# Side-chain replacements in an antibody Fv against a Lysinibacillus MntA antitoxin

The target is the MntA family adenylyltransferase antitoxin of a type VII toxin-antitoxin system from Lysinibacillus.

Target sequence: MQRNWQKVVVEKLATAVKPAFVIVFGYYARGSAREDSDLDIAYFADKPLSSYERFLLAGEIAQACNVDIDLVDMKTVDTVFAAQIFSSGMVIDR

Starting Fv, numbered sequentially along each chain: VH: EVQLQQSGAELVKPGASVKLSCKASGYIYKHSYMHWVKQRPGRGLEWIGRIAPERDHRKYNLKFKSKATLTVDKPSSTAYMQLSSLTSEDSAVYYCARVELTPNAEYIYWGQGTTLTVSS VL: QAVVTQESALTTSPGETVTLTCRSSTGAVTTSNDVNWVQEKPRHLFTGLIGGTSNRNPGVPARFSGSLIGNKAALTITGAQTEDEAIYFCALDYNYAWVFGGGTKLTVL

Here is the predicted structure of the unmutated complex.
């Protein structure tokens, strides 16, 4: 995995959607990630992305960070999942 | 267009594992997800998980996370689902469903289903 | 997790227009949910009709259309035919996960 992956994620999302915030959640946020763990990233932004655009963006970030990613648009999660992301996630700089 | 061909019916004993396949043929669009779905009589449809073959990226319904393992073989355009520690609750028809993501449209194609019977 | 609700059964006649709906327990259905519709005919014959809320699959008859109406997703069949008698499921996408409705049995008499 890319050593400066947080900076890469923030820069890629800033260019694509200018998010209000970006949250790392899941195993990486808990410090229990393994070599084969996905990097779980949630973002909140006013600019909508289609599923096609989000698929391509996720691929771009995955390649740049050399890790599988799950890219989550906070506007599309249900209340339970949102609460899990907020309660256990780690906000990375925005 | 893509066509999806699923593997044949399976009769297996409790405690065993089974690997179901879904082969894509015809015109296969690059950007896609392969979903897996369970259908039991009178219980509707349950989403099991999906895989993005391009990135080998998987997500699972939490209910199935310890039951199902999704893989792909990109050269053969074949997706697989392995079901482990089988019980009678796993007896169902299992479908693959492929979403093709283009800039202007999403297209969704379904396989013909594979019947799994878990019987002592 | 969201609960997705559909009419359990609807009856129509050949030539009539019928609309099936798909509601989410978490709020209004939007284009972000990438609603898709699938038709199930006897012997487990599944046919994808609509993806991305309104995108008709190739080869699907033009009488099928997908849309958002109010806070719900809708599948409209304009000029129903006897072969449209089937069970129709919607699925909503919540960040890579599908949640299915219970299905609507459409009878065409």
């Amino acid at each position: 995995m890319q050593r400066n992956w947080q900076k890469v994620v923030v820069e890629k999302l800033a260019t694509a959607v200018k998010p209000a915030f970006v949250i790392v959640f899941g195993y990486y946020a808990r410090g229990s990630a393994r070599e084969d763990s996905d990097l779980d990233i949630a973002y909140f932004a006013d600019k909508p992305l289609s599923s096609y655009e989000r698929f391509l963006l996720a691929g771009e970030i995955a390649q740049a960070c050399n890790v599988d990613i799950d890219l989550v648009d906070m506007k599309t999660v249900d209340t339970v999942f949102a609460a899990q992301i907020f309660s256990s996630g780690m906000v990375i700089d925005r | 267009e893509v066509q999806l061909q699923q593997s044949g019916a399976e009769l297996v004993k409790p405690g065993a594992s089974v690997k179901l396949s879904c082969k894509a043929s015809g015109y296969i669009y690059k950007h896609s997800y392969m979903h897996w779905v369970k259908q039991r009589p009178g219980r509707g449809l349950e989403w099991i998980g999906r895989i993005a073959p391009e990135r080998d990226h998987r997500k699972y319904n939490l209910k199935f996370k310890s039951k199902a393992t999704l893989t792909v073989d990109k050269p053969s355009s074949t997706a697989y689902m392995q079901l482990s520690s089988l019980t009678s609750e796993d007896s169902a028809v299992y479908y693959c469903a492929r979403v093709e993501l283009t800039p202007n449209a999403e297209y969704i194609y379904w396989g013909q289903g594979t019947t799994l019977t878990v019987s002592s | 997790q969201a609960v997705v609700t559909q009419e359990s059964a609807l009856t129509t006649s050949p030539g009539e227009t019928v609309t099936l709906t798909c509601r989410s327990s978490t709020g209004a259905v939007t284009t972000s949910n990438d609603v898709n519709w699938v038709q199930e005919k006897p012997r487990h014959l599944f046919t994808g009709l609509i993806g991305g809320t309104s995108n008709r699959n190739p080869g699907v008859p033009a009488r099928f259309s997908g849309s958002l109406i109010g806070n719900k997703a809708a599948l409209t069949i304009t000029g129903a035919q006897t072969e449209d008698e089937a069970i129709y499921f919607c699925a909503l996408d919540y960040n890579y996960a599908w949640v299915f409705g219970g299905g609507t049995k459409l009878t065409v008499l």

All structures and binding effects described here are computed, not measured.

## Trial 1: VH E54→Y/E106→Q and VL D34→N/Y94→T

If we introduce VH E54→Y/E106→Q and VL D34→N/Y94→T, we predict far looser binding. In the starting design, VH E54 rests against target F55, while VH E106 and VL D34 both hydrogen-bond to target S51. Neutral amides generally accept hydrogen bonds less strongly than carboxylates, which may matter here, but the variant has no reliable model to show it.

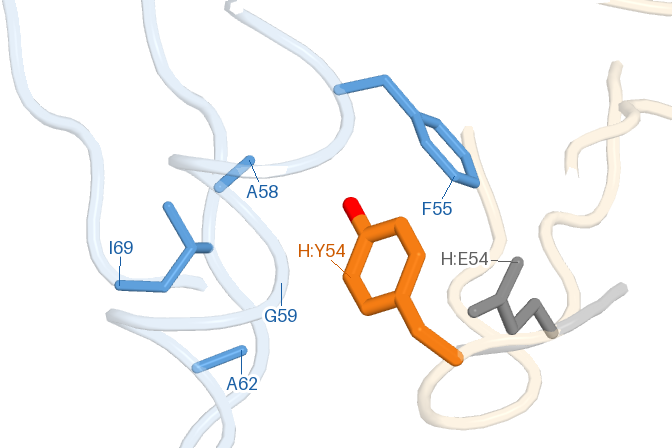
VH E54→Y beside target F55, A58, G59, A62 and I69, with the old side chain gray, the new orange and the target blue. Dashes in these pictures mark polar contacts in a single prediction; the description keeps to bonds found in a majority of the models.

## Trial 2: VH H31→I/R55→M/K59→H/L101→H

With VH H31→I/R55→M/K59→H/L101→H, binding is predicted to be strongly disfavoured. The original VH H31, R55 and L101 cover a target helix at F55, L56, A58 and G59, and VH K59 forms a salt bridge with target D70. Histidine, shorter and mostly neutral, is unlikely to keep that bridge. No dependable complex emerges, so the cause stays open.

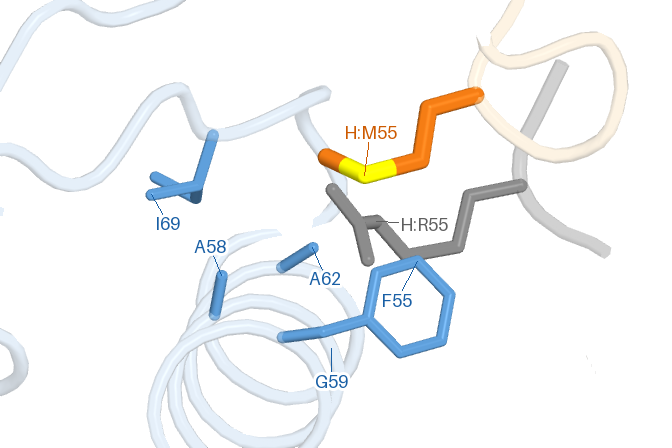
VH R55→M beside target F55, A58, G59, A62 and I69.

## Trial 3: VH Y29→S/H57→S/I108→T

The binder carrying VH Y29→S/H57→S/I108→T is predicted to underperform the running best. The serines give up the faint contacts of VH Y29 with target Y52 and of VH H57 with target D38, I69 and D70. VH position 108 makes no lasting contact either way. Since VH R55 and L101 actually gain contacts, the interface does not readily explain the loss.

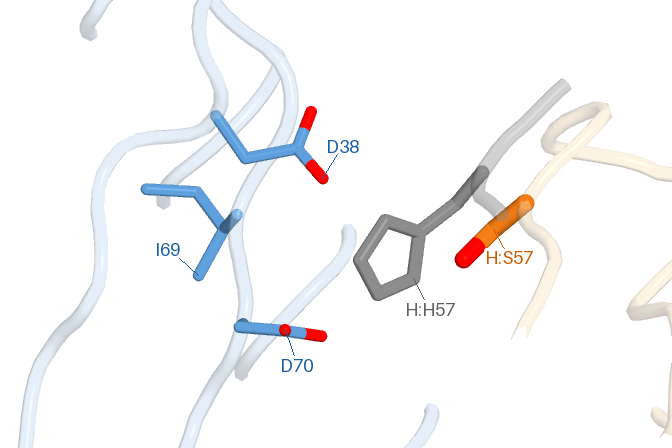
VH H57→S beside target D38, I69 and D70.

## Trial 4: VH R55→Q/L101→W and VL N95→D

The modelled interaction of the VH R55→Q/L101→W and VL N95→D variant loses strength against the running best, and the Fv sits differently. The large ring of VH W101 reaches target S51 and Y52 as well as F55. However, VH Q55 leaves target A58 and G59 and only grazes R54 and D70, while VL D95 brushes target K75 instead of V72, T76 and V77. Wider coverage at one spot apparently fails to offset the rearrangement.

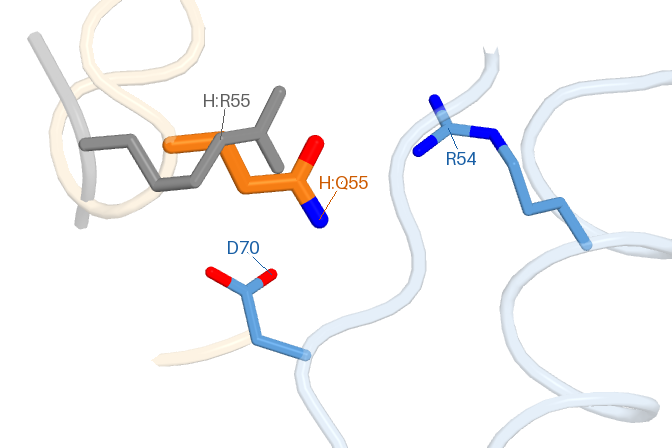
VH R55→Q beside target R54 and D70, with the old binder superposed on the new pose.

## Trial 5: VH E54→Q/R55→K/L101→A and VL Y96→L

Introducing VH E54→Q/R55→K/L101→A and VL Y96→L gives much looser predicted binding, with no trustworthy placement of the Fv. Alanine removes most of the hydrocarbon that VH L101 lays against target F55. Leucine lacks the ring and hydroxyl of VL Y96, which contacts target D70 and L71 and hydrogen-bonds to the L71 backbone. Either loss could contribute, as could the two other changes along the target helix.

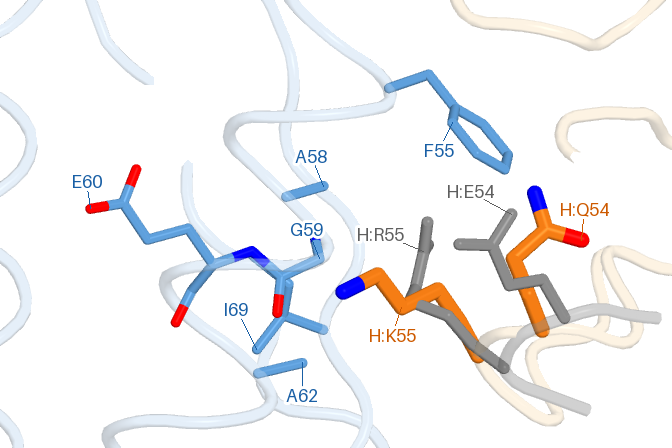
VH E54→Q/R55→K, overlaid on the earlier pose, with target F55, A58, G59, E60, A62 and I69.

## Trial 6: VH S32→N/H57→N/E106→D

With VH S32→N/H57→N/E106→D, computed binding is essentially unaffected. VH N57 gains a hydrogen bond to target D68, and VH N32, like the serine, only skims target F55. The shorter VH D106 still bonds to target S51, but VL D34 no longer does. Gain and loss may cancel, and the starting design remains the running best.

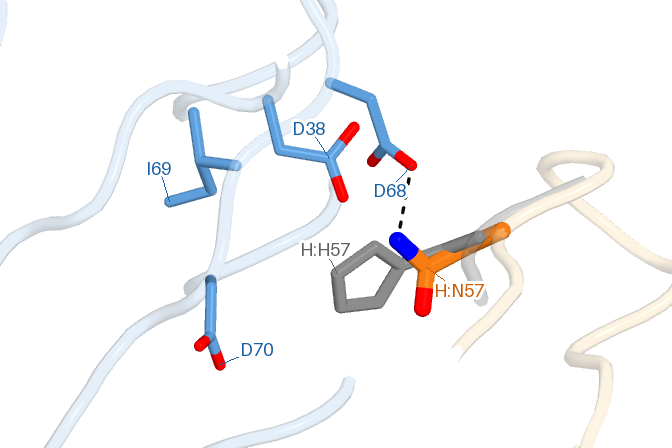
VH H57→N beside target D38, D68, I69 and D70.

## Trial 7: VH H31→V/E54→F/H57→V/T102→A

The binder carrying VH H31→V/E54→F/H57→V/T102→A falls far short of the running best in predicted binding. VH H31 and E54 originally lie against target F55, while VH H57 and T102 are peripheral. All four become less polar, yet no credible complex results. Added hydrophobicity seems insufficient for this aromatic patch, perhaps because shape matters too.

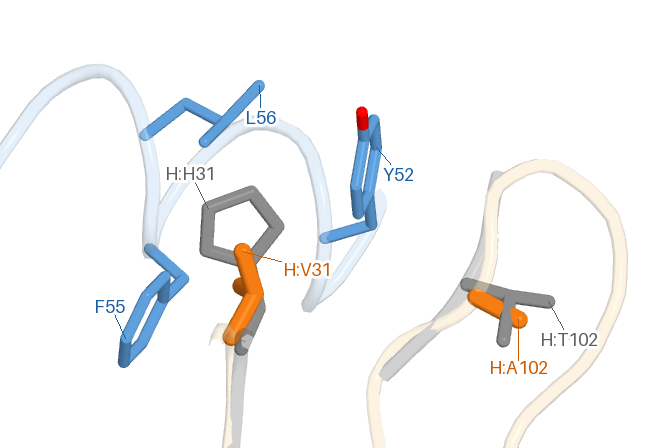
VH H31→V/T102→A, overlaid on the earlier pose, with target Y52, F55 and L56.

## Trial 8: VH H31→M/L101→D/P103→A

The interaction made by VH H31→M/L101→D/P103→A is predicted to weaken greatly, and its geometry is uncertain. The original residues together cover target Y52, F55 and L56, a largely nonpolar helical face. Aspartate would bring a charge that is costly to bury there, and alanine offers target Y52 less surface than proline does.

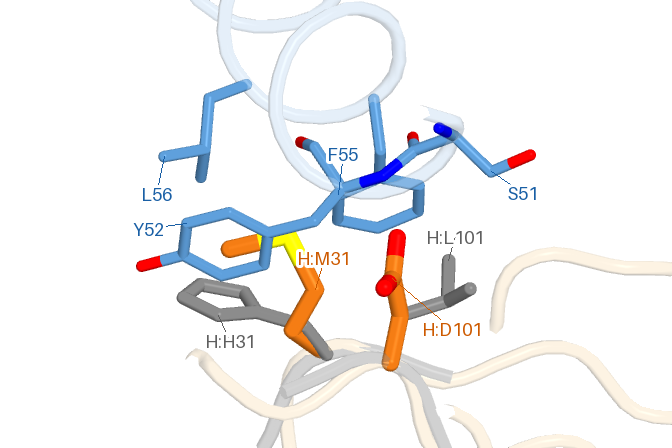
VH H31→M/L101→D, overlaid on the earlier pose, with target S51, Y52, F55 and L56.

## Trial 9: VH R55→W/R58→S/K59→Y and VL Y94→R

If we introduce VH R55→W/R58→S/K59→Y and VL Y94→R, far looser binding is expected. One VH loop loses three positive charges, including K59, which pairs with target D70, and R58, which lies near target D38. Poorer charge complementarity is a plausible cause, though the variant cannot be placed well enough to check.

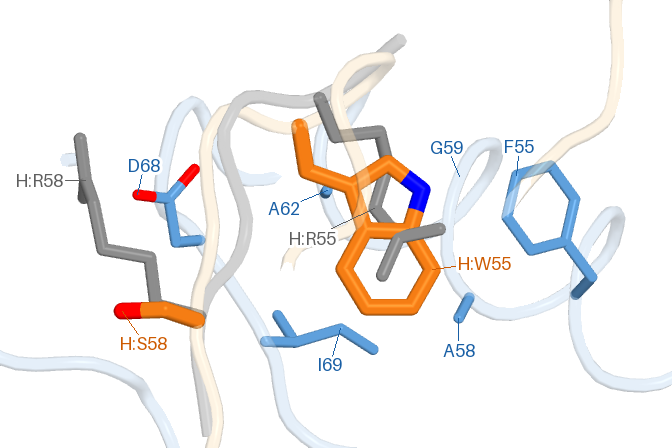
VH R55→W/R58→S, overlaid on the earlier pose, with target F55, A58, G59, A62, D68 and I69.

## Trial 10: VH D56→G/H57→S and VL S32→Y

With VH D56→G/H57→S and VL S32→Y, binding is predicted to be favoured. VL S32 reaches only target T76, whereas the broad tyrosine ring spans P48, K75 and T76. VH G56 lightly meets target D68, where removing an acid may ease repulsion, and VH S57 just brushes target I69.

Elsewhere, VH A52 gains contact with target F55, and VH L101 with target Y52. VL Y96 leaves target D70 and moves its hydrogen bond from the backbone of target L71 to that of S51. No replacement can be credited alone, and all three pass into the new running best.

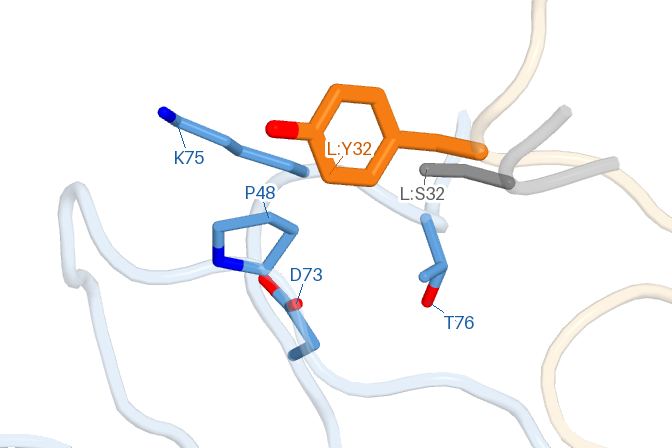
VL S32→Y beside target P48, D73, K75 and T76.

## Trial 11: VH S32→A/E106→Q and VL V29→I/N33→Q

The binder carrying VH S32→A/E106→Q and VL V29→I/N33→Q is predicted to outperform the running best. VL N33 only grazes target T76, but glutamine, one methylene longer, hydrogen-bonds to the backbone of target K75. VL N95 also gains a bond to target R54. These gains may outweigh the bond to target S51 that VH Q106 gives up. VH A32 still skims target F55, and VL I29 has no lasting contact. All four replacements are carried forward.

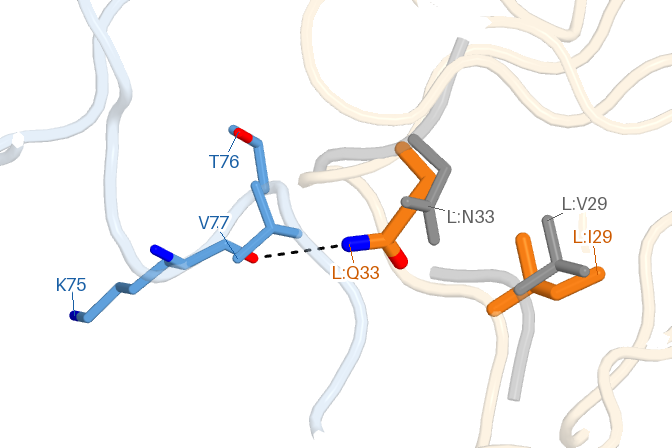
VL V29→I/N33→Q beside target K75, T76 and V77.

## Trial 12: VH A32→L/Y33→F/R55→F and VL Q33→N

The computed interaction of the VH A32→L/Y33→F/R55→F and VL Q33→N variant is weaker than that of the running best. Shortening VL Q33 removes its bond to target K75, supporting the idea that reach matters. All three VH positions stay near target F55, but VH F55 lacks the arginine's contact with target A58. A salt bridge that the running best makes between VH R50 and target D70 also disappears.

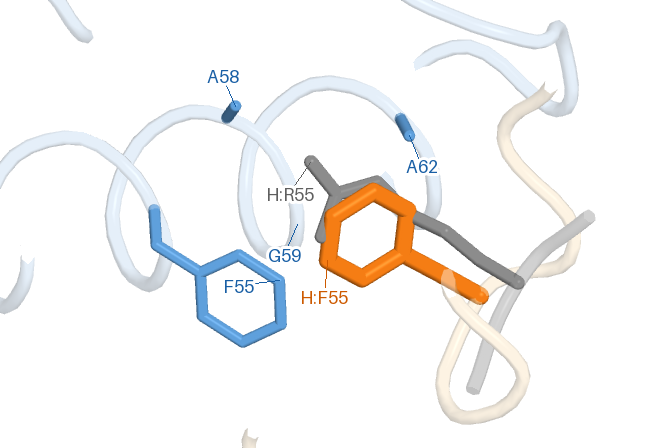
VH R55→F beside target F55, A58, G59 and A62.

## Trial 13: VH Y33→F/L101→N and VL N95→I/Y96→F

Introducing VH Y33→F/L101→N and VL N95→I/Y96→F loosens predicted binding greatly and leaves no reliable structure. In the running best, VL N95 hydrogen-bonds to target R54 and the L71 backbone, and VL Y96 to the backbone of target S51 and F55. The new VL side chains cannot make such bonds, while VH N101 would put a polar amide against target Y52 and F55. Both mismatches may contribute.

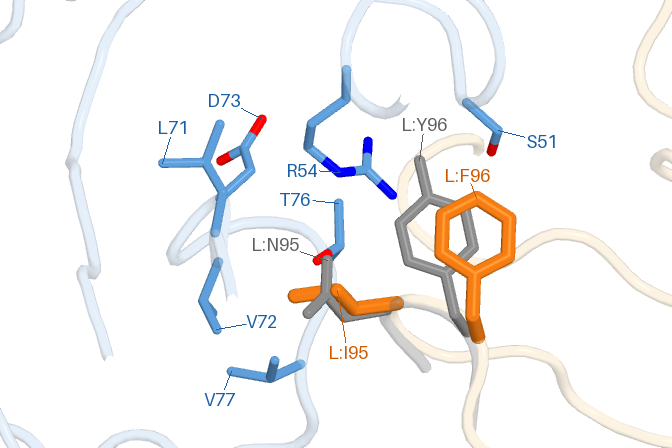
VL N95→I/Y96→F, overlaid on the earlier pose, with target S51, R54, L71, V72, D73, T76 and V77.

## Trial 14: VH Y33→L/R55→I/P103→L

With VH Y33→L/R55→I/P103→L, modelled binding is disfavoured. Each aliphatic replacement keeps its predecessor's partners among target Y52, F55, A58 and G59. The losses lie elsewhere, in the salt bridge from VH R50 to target D70 and the hydrogen bond from VL Q33 to target K75. Reshaping the packing may thus disturb polar contacts some distance away.

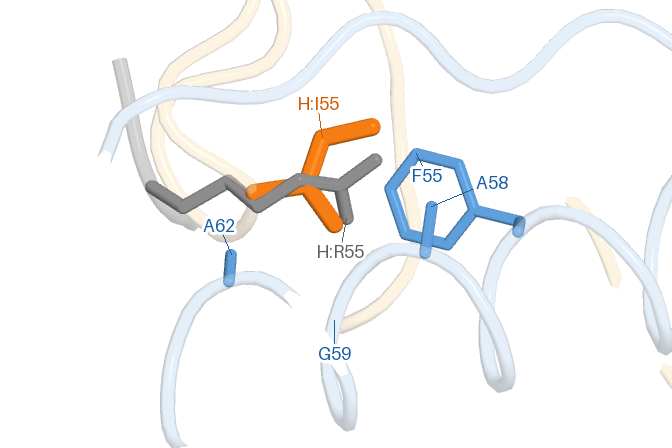
VH R55→I beside target F55, A58, G59 and A62.

## Trial 15: VH K59→R/L101→W and VL Y96→F

The binder carrying VH K59→R/L101→W and VL Y96→F roughly matches the running best in predicted binding. VH R59 preserves the salt bridge to target D70 and reaches F81. VL F96 stays packed but loses the tyrosine's hydrogen bonds, while VH W101, H31 and S57 gain bonds to target S51, Y52 and the I69 backbone, respectively. VH A52, E54 and P103 lose packing against the helix. The exchanges appear to balance, and the replacements are not kept.

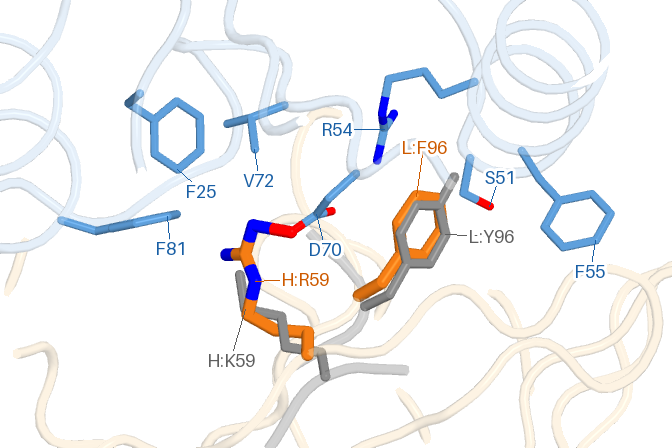
VH K59→R and VL Y96→F with target F25, S51, R54, F55, D70, V72 and F81.

## Trial 16: VH R55→N/L101→P/T102→V and VL Y94→F

The interaction made by VH R55→N/L101→P/T102→V and VL Y94→F loses much of its predicted strength. Asparagine may be too short to follow VH R55 along target F55, A58 and G59, and proline may distort the VH loop facing target Y52. VL Y94, which by now lies against target V77 and D78, loses its hydroxyl. With no convincing model of the complex, these explanations remain tentative.

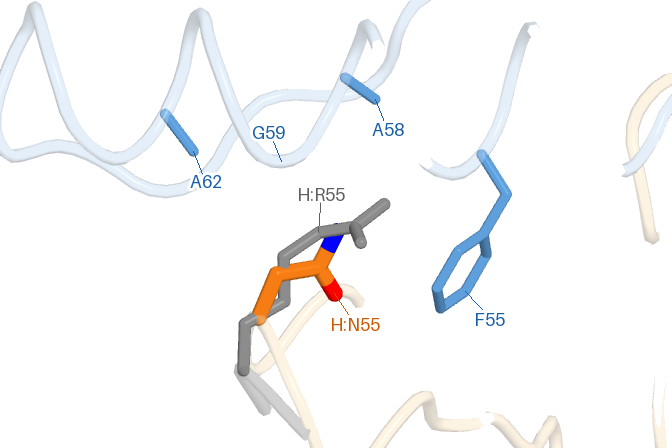
VH R55→N, overlaid on the earlier pose, with target F55, A58, G59 and A62.

## Trial 17: VH H31→R/Y33→F/L101→Y

If we introduce VH H31→R/Y33→F/L101→Y, we predict looser binding. VH R31 adds contact with target Y52, VH Y101 adds target S51, and VH F33 stays on target F55. Only the contact of VH E54 with target F55 is lost, so the contacts explain the decline poorly. Touching more residues need not mean fitting them better.

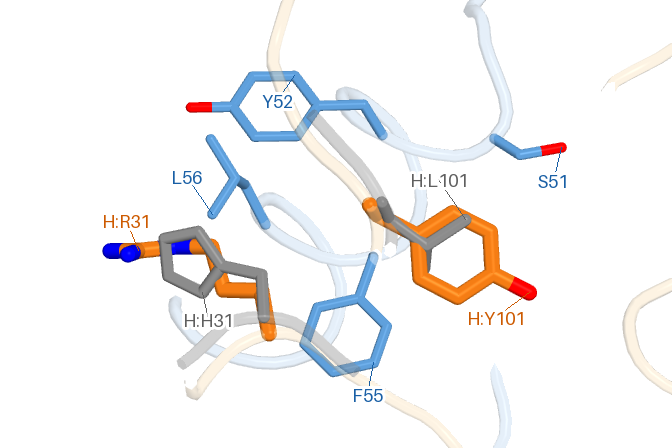
VH H31→R/L101→Y beside target S51, Y52, F55 and L56.

## The final design

The best design overall comes from trial 11 and is predicted to bind far better than the start. It carries VH S32→A/D56→G/H57→S/E106→Q and VL V29→I/S32→Y/N33→Q.

Final Fv: VH: EVQLQQSGAELVKPGASVKLSCKASGYIYKHAYMHWVKQRPGRGLEWIGRIAPERGSRKYNLKFKSKATLTVDKPSSTAYMQLSSLTSEDSAVYYCARVELTPNAQYIYWGQGTTLTVSS VL: QAVVTQESALTTSPGETVTLTCRSSTGAITTYQDVNWVQEKPRHLFTGLIGGTSNRNPGVPARFSGSLIGNKAALTITGAQTEDEAIYFCALDYNYAWVFGGGTKLTVL

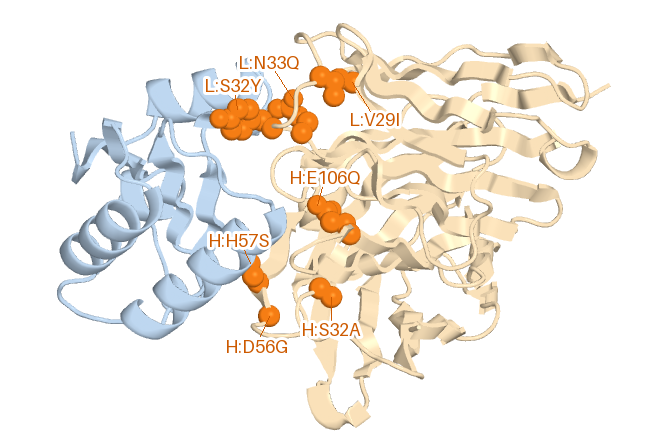
The final complex, with the target pale blue, the binder pale orange and side chains that differ from the start as orange spheres.

## What this target wants from a binder

Because replacements always come in groups, preferences at single positions are inferences. The predictions favour a close fit around target F55, supplied by VH H31, Y33, A52, E54, R55 and L101, with VH L101 and P103 covering target Y52. Several of these binder residues are polar, and probably pack through their rings or methylene groups. VH position 101 appears to suit a substantial hydrophobic side chain: leucine, or tryptophan in one combination.

At target D70, the predictions favour positive partners, VH R50 and K59, with arginine a plausible alternative to the lysine. Nearby, small neutral residues at VH 56 and 57 accompany improvement.

In VL, the favoured design uses tyrosines at 32 and 94 to cover target P48 and K75 through D78. It also places hydrogen-bonding side chains where they can reach their partners: VL Q33 to the target K75 backbone, VL D34 and Y96 to target S51, and VL N95 to target R54 and the L71 backbone.

The predictions argue against small or polar residues or proline at VH 101, against removing the positive charge facing target D70, and against shortening VL Q33. Every variant that replaces VH H31, Y33, E54 or R55 fares worse, even with a more hydrophobic side chain. The favoured course is to preserve that ring of residues around target F55 and add contacts at its edges.